A binder for this site on a lysozyme from Alphaproteobacteria faced a chemically mixed surface. Acidic side chains lay among arginines, hydrophobic groups were scattered between them, and much of the site consisted of loops. Covering such a surface requires burying nonpolar groups while giving polar ones partners to replace water.

Target sequence: MSKRAKTALASAMAIGLSVVAFTATNLTMPWESKRNVAYWDALGSVWTVCYGETQGVKKGDAYTDQQCLDMLLRRMERDYERPLAVCIPNYSSIPFSVKASFLDLAYNVGVGAVCGSTAARRAAAKNWVGACEAMTWFNRAGGRVVRGLQLRREDGDAHRIGDREICLAGLS

Starting binder sequence: MDEDLENLTPFKVSKIYLEMADKGVKEGDLEGLLKDIKDFMKRAVQASGSMAMIRTINRYLRKIKKEARRRFREKRRKQ

Backbone model:
């Protein structure tokens, strides 16, 4: 059982962190890139900043770490948690750690993929451990398993907590 | 070159591509350049836990291969 995951969960509960704030700081931000100064994404043909914000972003725009965090939290709540709460039956009964893993997964693969998943069906049936395990199946890109996705879905690496690591740690 | 693959940005990927392209055109070895690009991008994908970055790298691979071929044709025409 992961000591760092249990410590992170205990600290979050002690100060009343929302699942969005917990997930952003412990599961999403460590695995995603951040740029405080707007850069041109030539592939998307759009100015981009922070954790992938594009609306209204212009050349030369710059944001503080706190501003980047606030934008990420708003987007995760609006575009990820709210839709998950609608699409997963019995969402309110899902343990905090399982919700956190679902939220990070949805950020990575999209809400639609999570809503239609075996993990969501298992959670709706209150099979928490089974849901935690089924979420690890989302480890492919271009039809092939990607090691970095495996690590993020499972137990992470030396410096970053993984989704299953959190998911299971909150169940015991 | 393999250092910090998990922390790549689109800017770093572009810079690495330009360095590889310059070497490949200078050596006149298009097939070797394309292989090196593919190998680098494959390692970068494997090291990434970010789907957004993985999609970026895969799109870069397609665009970079087209651009490498274009640069190689231009070099040959000027010779």
């Amino acid at each position: 059982m992961s000591k760092r995951a249990k410590t992170a969960l205990a600290s979050a509960m002690a100060i009343g962190l929302s699942v969005v704030a917990f997930t952003a700081t412990n599961l999403t931000m460590p695995w995603e890139s951040k740029r405080n100064v707007a850069y041109w994404d030539a592939l998307g043909s759009v100015w981009t900043v922070c954790y992938g914000e594009t609306q209204g972003v212009k050349k030369g725009d710059a944001y503080t770490d706190q501003q980047c965090l606030d934008m990420l939290l708003r987007r995760m709540e609006r575009d990820y948690e709210r839709p998950l709460a609608v699409c997963i039956p019995n969402y309110s009964s899902i343990p905090f750690s399982v919700k956190a893993s679902f939220l990070d997964l949805a950020y990575n693969v999209g809400v639609g993929a999570v809503c239609g998943s075996t993990a969501a069906r298992r959670a709706a049936a209150k099979n928490w451990v089974g849901a935690c395990e089924a979420m690890t199946w989302f480890n492919r890109a271009g039809g092939r398993v990607v090691r970095g996705l495996q690590l993020r879905r499972e137990d992470g690496d030396a410096h970053r907590i993984g989704d299953r690591e959190i998911c299971l740690a909150g169940l015991s | 070159m393999d250092e910090d693959l998990e922390n790549l940005t689109p800017f770093k990927v572009s810079k690495i591509y330009l360095e590889m392209a310059d070497k490949g055109v200078k050596e006149g070895d298009l097939e070797g350049l394309l292989k090196d690009i593919k190998d680098f991008m494959k390692r970068a994908v494997q090291a990434s836990g970010s789907m957004a970055m993985i999609r970026t790298i895969n799109r870069y691979l397609r665009k970079i291969k087209k651009e490498a071929r274009r640069r190689f044709r231009e070099k040959r025409r000027k010779q």

All structures and effects on binding reported here came from computation rather than experiment. Each candidate was made from the template, the best design at that point, beginning with this 79-residue minibinder.

## Candidate 1

G49T, S50K and T56L were predicted to be severely damaging. In the template, loop residue G49 hydrogen-bonded through its backbone to target R152, S50 bonded to target E32, and T56 in helix 3 grazed target L43. The candidate could not be placed reliably, perhaps because larger side chains crowded the loop.

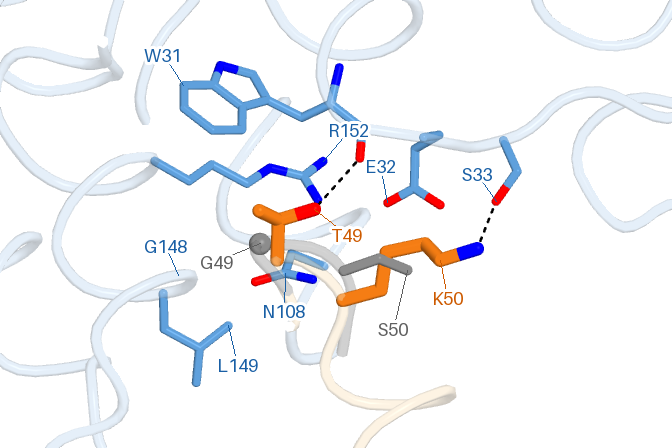
G49T and S50K near target E32, N108 and R152, with old side chains gray, new ones orange and target residues blue. In every panel, a dashed line is a polar contact in that particular model; a bond that most other predictions lack is treated as absent in the text.

## Candidate 2

S14R and A52K were predicted to strengthen binding and entered the template. Position 14 in helix 1 made no lasting contact with either side chain. In helix 3, lysine just reached target Y51 and G52, which alanine had not, offering only a thin explanation for the gain.

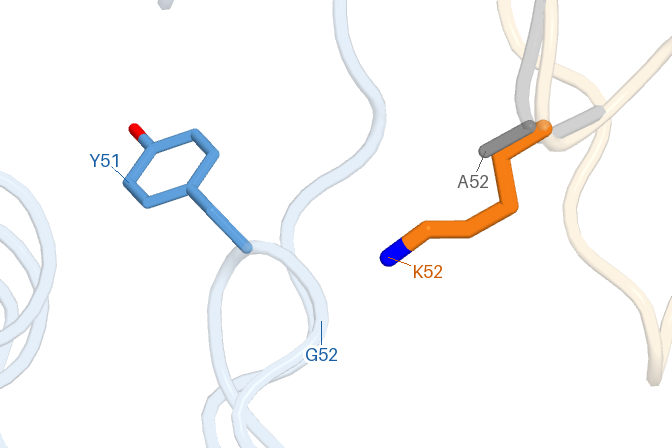
A52K beside target Y51 and G52.

## Candidate 3

E6Q with A47Y was computed to be unfavorable and was discarded. Neutral glutamine relieved the binder loop's like-charge approach to target D157 but gave up a salt bridge to target R160. Tyrosine in helix 2 only brushed target G148, as alanine had, while neighboring binder Q46 lost its hydrogen bonds to the backbone of target V145 and R147.

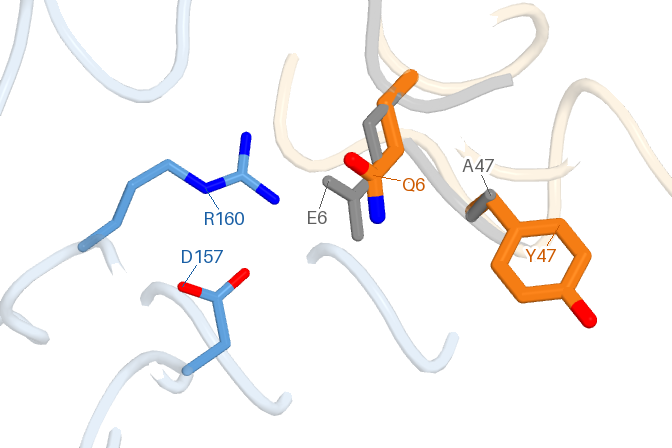
E6Q and A47Y, with target D157 and R160.

## Candidate 4

F11P and R59G were predicted to be advantageous, and both were kept. Near the start of helix 1, where proline is generally well accommodated, phenylalanine's contact with target R35 gave way to proline resting against target Y39. Glycine in helix 3 surrendered most of arginine's packing against target L43, so the gain may have come despite that edit.

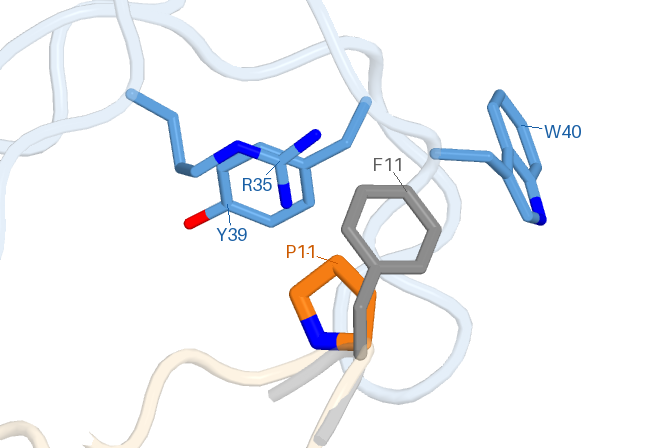
F11P near target R35, Y39 and W40.

## Candidate 5

P10I and Q46M were predicted to diminish binding, leaving the template unchanged. Isoleucine preserved the loop's contact with target Y39. Methionine in helix 2 lay against target V146 and made main-chain bonds, but its side chain could not reproduce glutamine's hydrogen bonds to the backbone of target V145 and R147. Binder V45 also lost its packing against target V146.

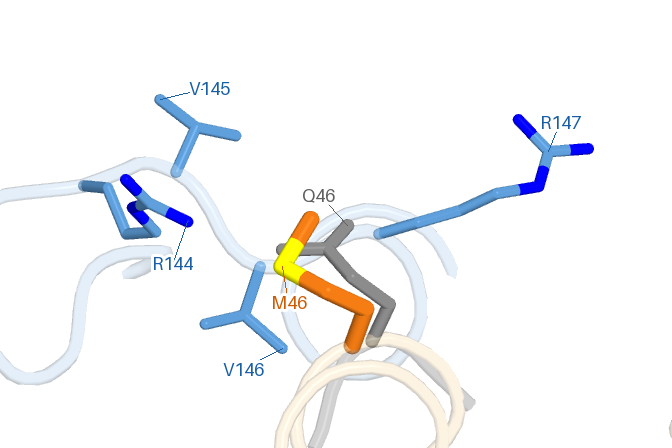
Q46M alongside target V145, V146 and R147.

## Candidate 6

The pair K52T and G59I was predicted to be harmful and was dropped. Threonine lost lysine's light touch on target Y51, whereas isoleucine restored packing against target L43. Neither that packing nor a regained backbone hydrogen bond from binder L8 to target S33 was enough, suggesting that lysine's length or charge mattered.

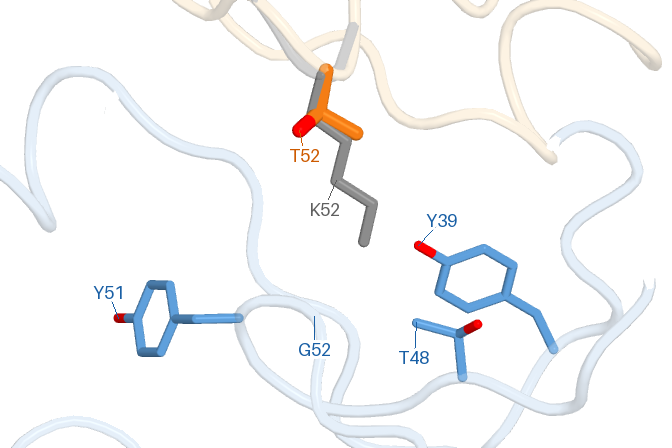
K52T with target Y39, Y51 and G52.

## Candidate 7

E6A, S48M and I54M were predicted to weaken binding greatly and were rejected. In the template, E6 lay near target D157, loop residue S48 shared a main-chain hydrogen bond with target L149, and I54 in helix 3 nestled against target A141 and L149. The longer methionines may have fitted poorly, but no dependable model of the complex emerged to show this.

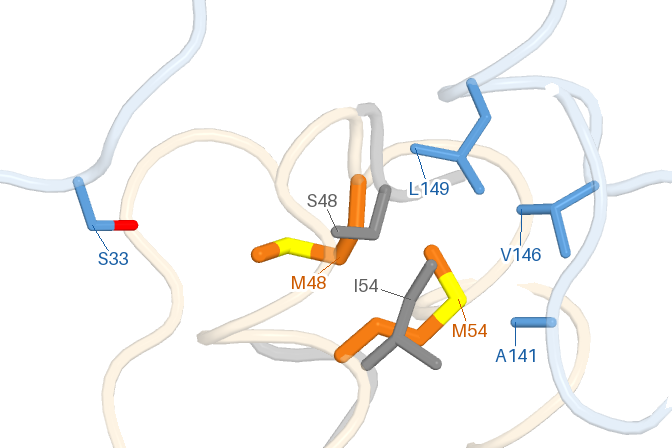
I54M and S48M near target A141, V146 and L149.

## Candidate 8

E6D, I54V and R55M were computed to be unfavorable and were not retained. Aspartate formed a salt bridge with target R160, but helix 3 lost contacts. The smaller valine only skimmed target A141 and V146, methionine lost arginine's marginal contact with target L43, and binder M51 no longer pressed against target A141. Looser hydrophobic packing plausibly outweighed the salt bridge.

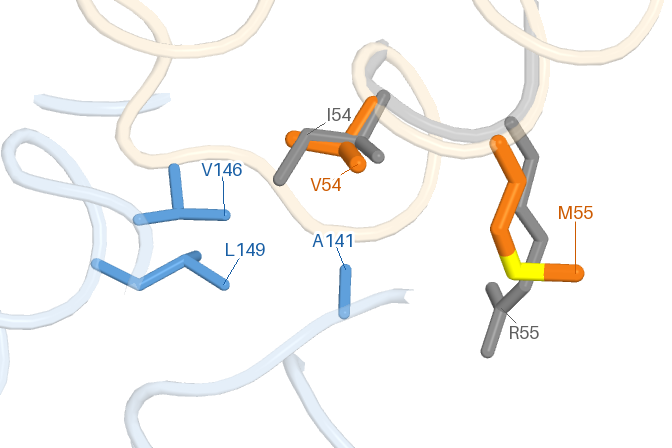
I54V and R55M, with target A141, V146 and L149.

## Candidate 9

Q46L and Y60W were predicted to be highly damaging, so the template stood. Tryptophan in helix 3 extended tyrosine's packing from target L43 to A42 as well. Leucine kept the main-chain bond to target G148 but, like methionine, lacked glutamine's hydrogen-bonding amide, and binder V45 again disengaged from target V146. Position 46 appeared to need a polar group.

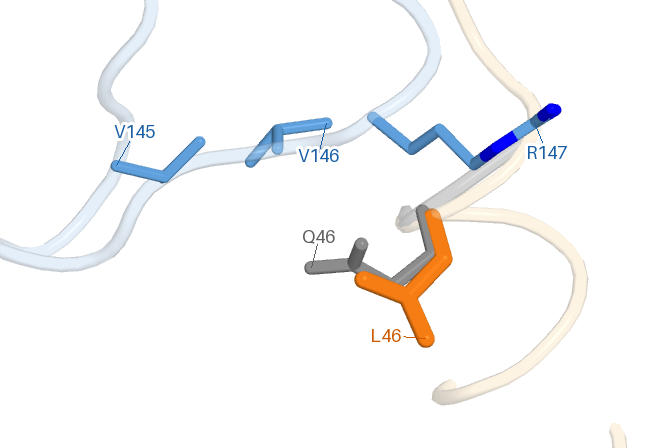
Q46L beside target V145, V146 and R147.

## Candidate 10

P11H and K52A were predicted to weaken binding and were set aside. Histidine traded proline's contact with target Y39 for packing and a hydrogen bond with target R35, while alanine fell short of target Y51. Packing was also lost between binder T9 and target R35, and between binder Y60 and target L43. Either edit could have been responsible.

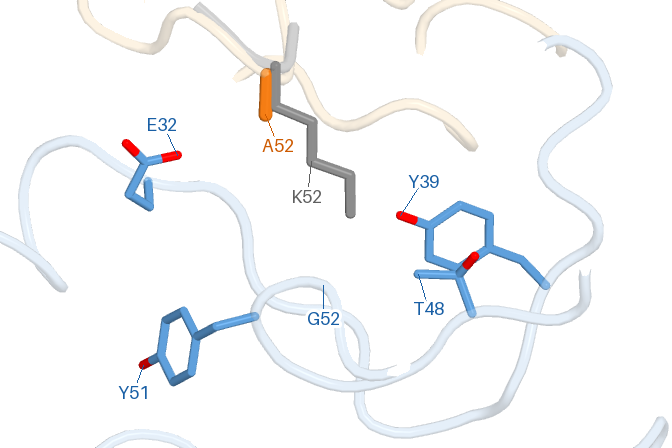
K52A with target E32, Y51 and G52.

## Candidate 11

S50N and K63R were computed to be strongly unfavorable and were discarded. Asparagine retained the hydrogen bond to target E32 and added packing there, but binder M51 lost contact with target A141. Arginine in helix 3 only grazed target A42 and L43, where lysine had rested against that leucine. These modest changes did not fully explain so large a decline.

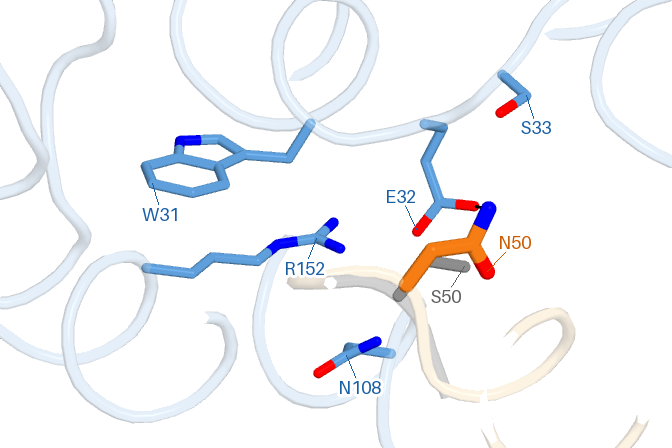
S50N among target W31, E32 and N108.

## Candidate 12

P10W and S50Y were predicted to diminish binding sharply, and neither was kept. Bulky aromatic rings replaced the proline against target Y39 and the serine bonded to target E32, and no reliable bound arrangement was found. Together with the lysine and asparagine candidates, this suggested limited room at binder position 50.

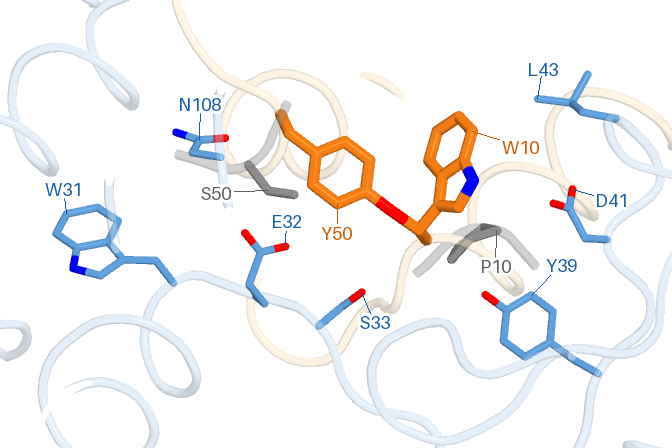
S50Y and P10W laid onto the template's pose, with target W31, E32, Y39 and N108.

## Candidate 13

K12E and N58Y were predicted to boost binding and were carried forward. Position 12 in helix 1 remained without stable contact, while tyrosine in helix 3 newly brushed target A141 and G142. Binder Y60 also gained packing against target A42 and a hydrogen bond to its backbone, so the benefit may have been partly indirect.

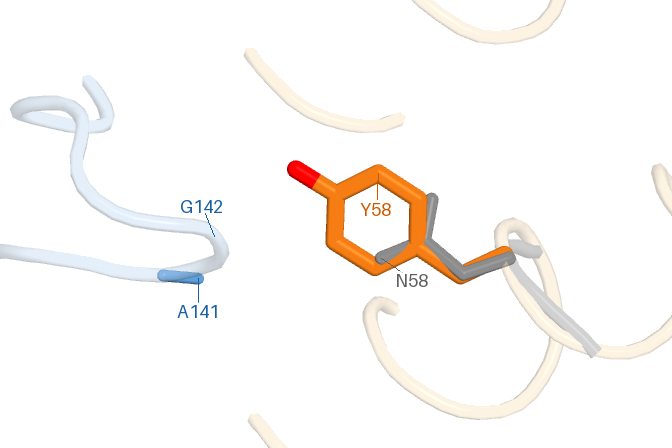
N58Y near target A141 and G142.

## Candidate 14

G49D with M51A was predicted to be very harmful and was rejected. In the template, M51 in helix 3 lay against target N108, A141 and L149, a surface too broad for alanine to cover. Aspartate added bulk and charge where glycine's backbone had bonded to target R152. Either change might explain why the candidate could not be positioned with confidence.

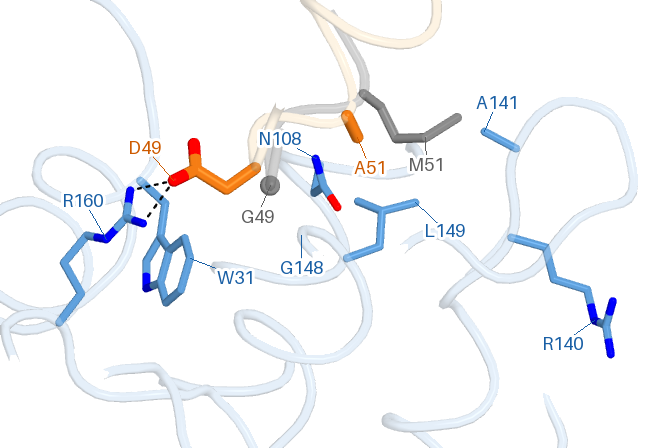
G49D and M51A among target W31, N108, A141 and L149.

## Candidate 15

Q46E and M51P were predicted to be damaging and were not adopted. Glutamate, which cannot donate hydrogen bonds when charged, lost glutamine's bonds to target V145 and R147. Proline, lacking a backbone NH, lost methionine's hydrogen bond to target N108, along with packing against target A141. The bond between binder S48 and target L149 also disappeared, and new contacts from binder E6 and L8 apparently did not compensate.

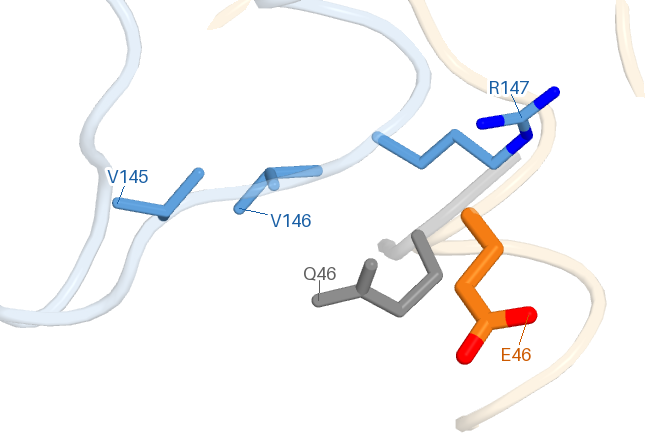
Q46E alongside target V145, V146 and R147.

## Candidate 16

T56K, G59R and L61A were predicted to be helpful and joined the template. Lysine kept threonine's packing against target L43 and added a salt bridge to target D41. The restored arginine lay against target L43 and hydrogen-bonded to its backbone. Long aliphatic stems with polar tips seemed to suit this patch. Position 61, also in helix 3, stayed out of contact, while binder K52 gained packing and a hydrogen bond with target Y107.

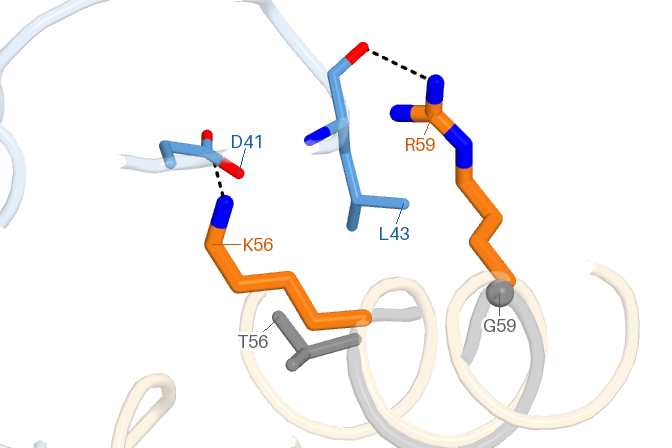
T56K and G59R beside target D41 and L43.

## The final design

Candidate 16 was the best design overall and was predicted to bind far better than the start. It carried F11P, K12E, S14R, A52K, T56K, N58Y and L61A, with position 59 returned to arginine.

Final binder sequence: MDEDLENLTPPEVRKIYLEMADKGVKEGDLEGLLKDIKDFMKRAVQASGSMKMIRKIYRYARKIKKEARRRFREKRRKQ

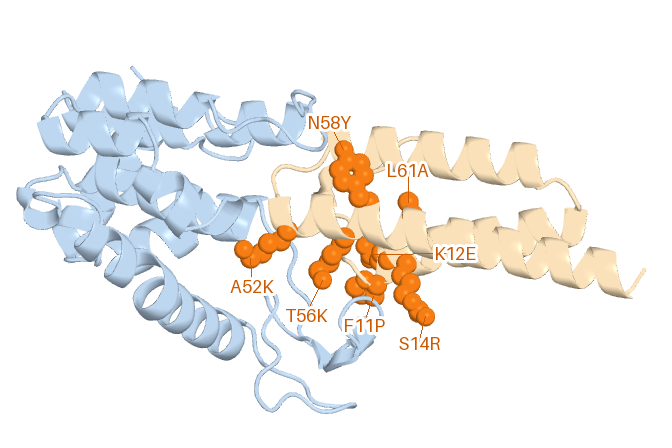
The final complex, with the target pale blue, the binder pale orange and side chains differing from the start as orange spheres.

## What the target favored

Because edits always came in groups, preferences at single positions remained inferences. The predictions favored preserving the binder's central contacts: a glutamine amide at 46 for the backbone of target V145 and R147, and a compact S48, G49 and S50 loop for target L149, R152 and E32. Binder V45, M51 and I54 supplied hydrophobic packing against target V146, A141 and L149.

Around that center, the predictions favored lysine at binder position 52 near target Y107, and long basic side chains at 56 and 59, which joined binder Y60 and K63 at the patch formed by target D41 and L43. Prolines at binder positions 10 and 11 suited target Y39. The changes to avoid, by these predictions, were enlarging the binder loop at 48 to 50, removing the amide at 46, shortening K52 and reshaping the hydrophobic side chains at 51 and 54.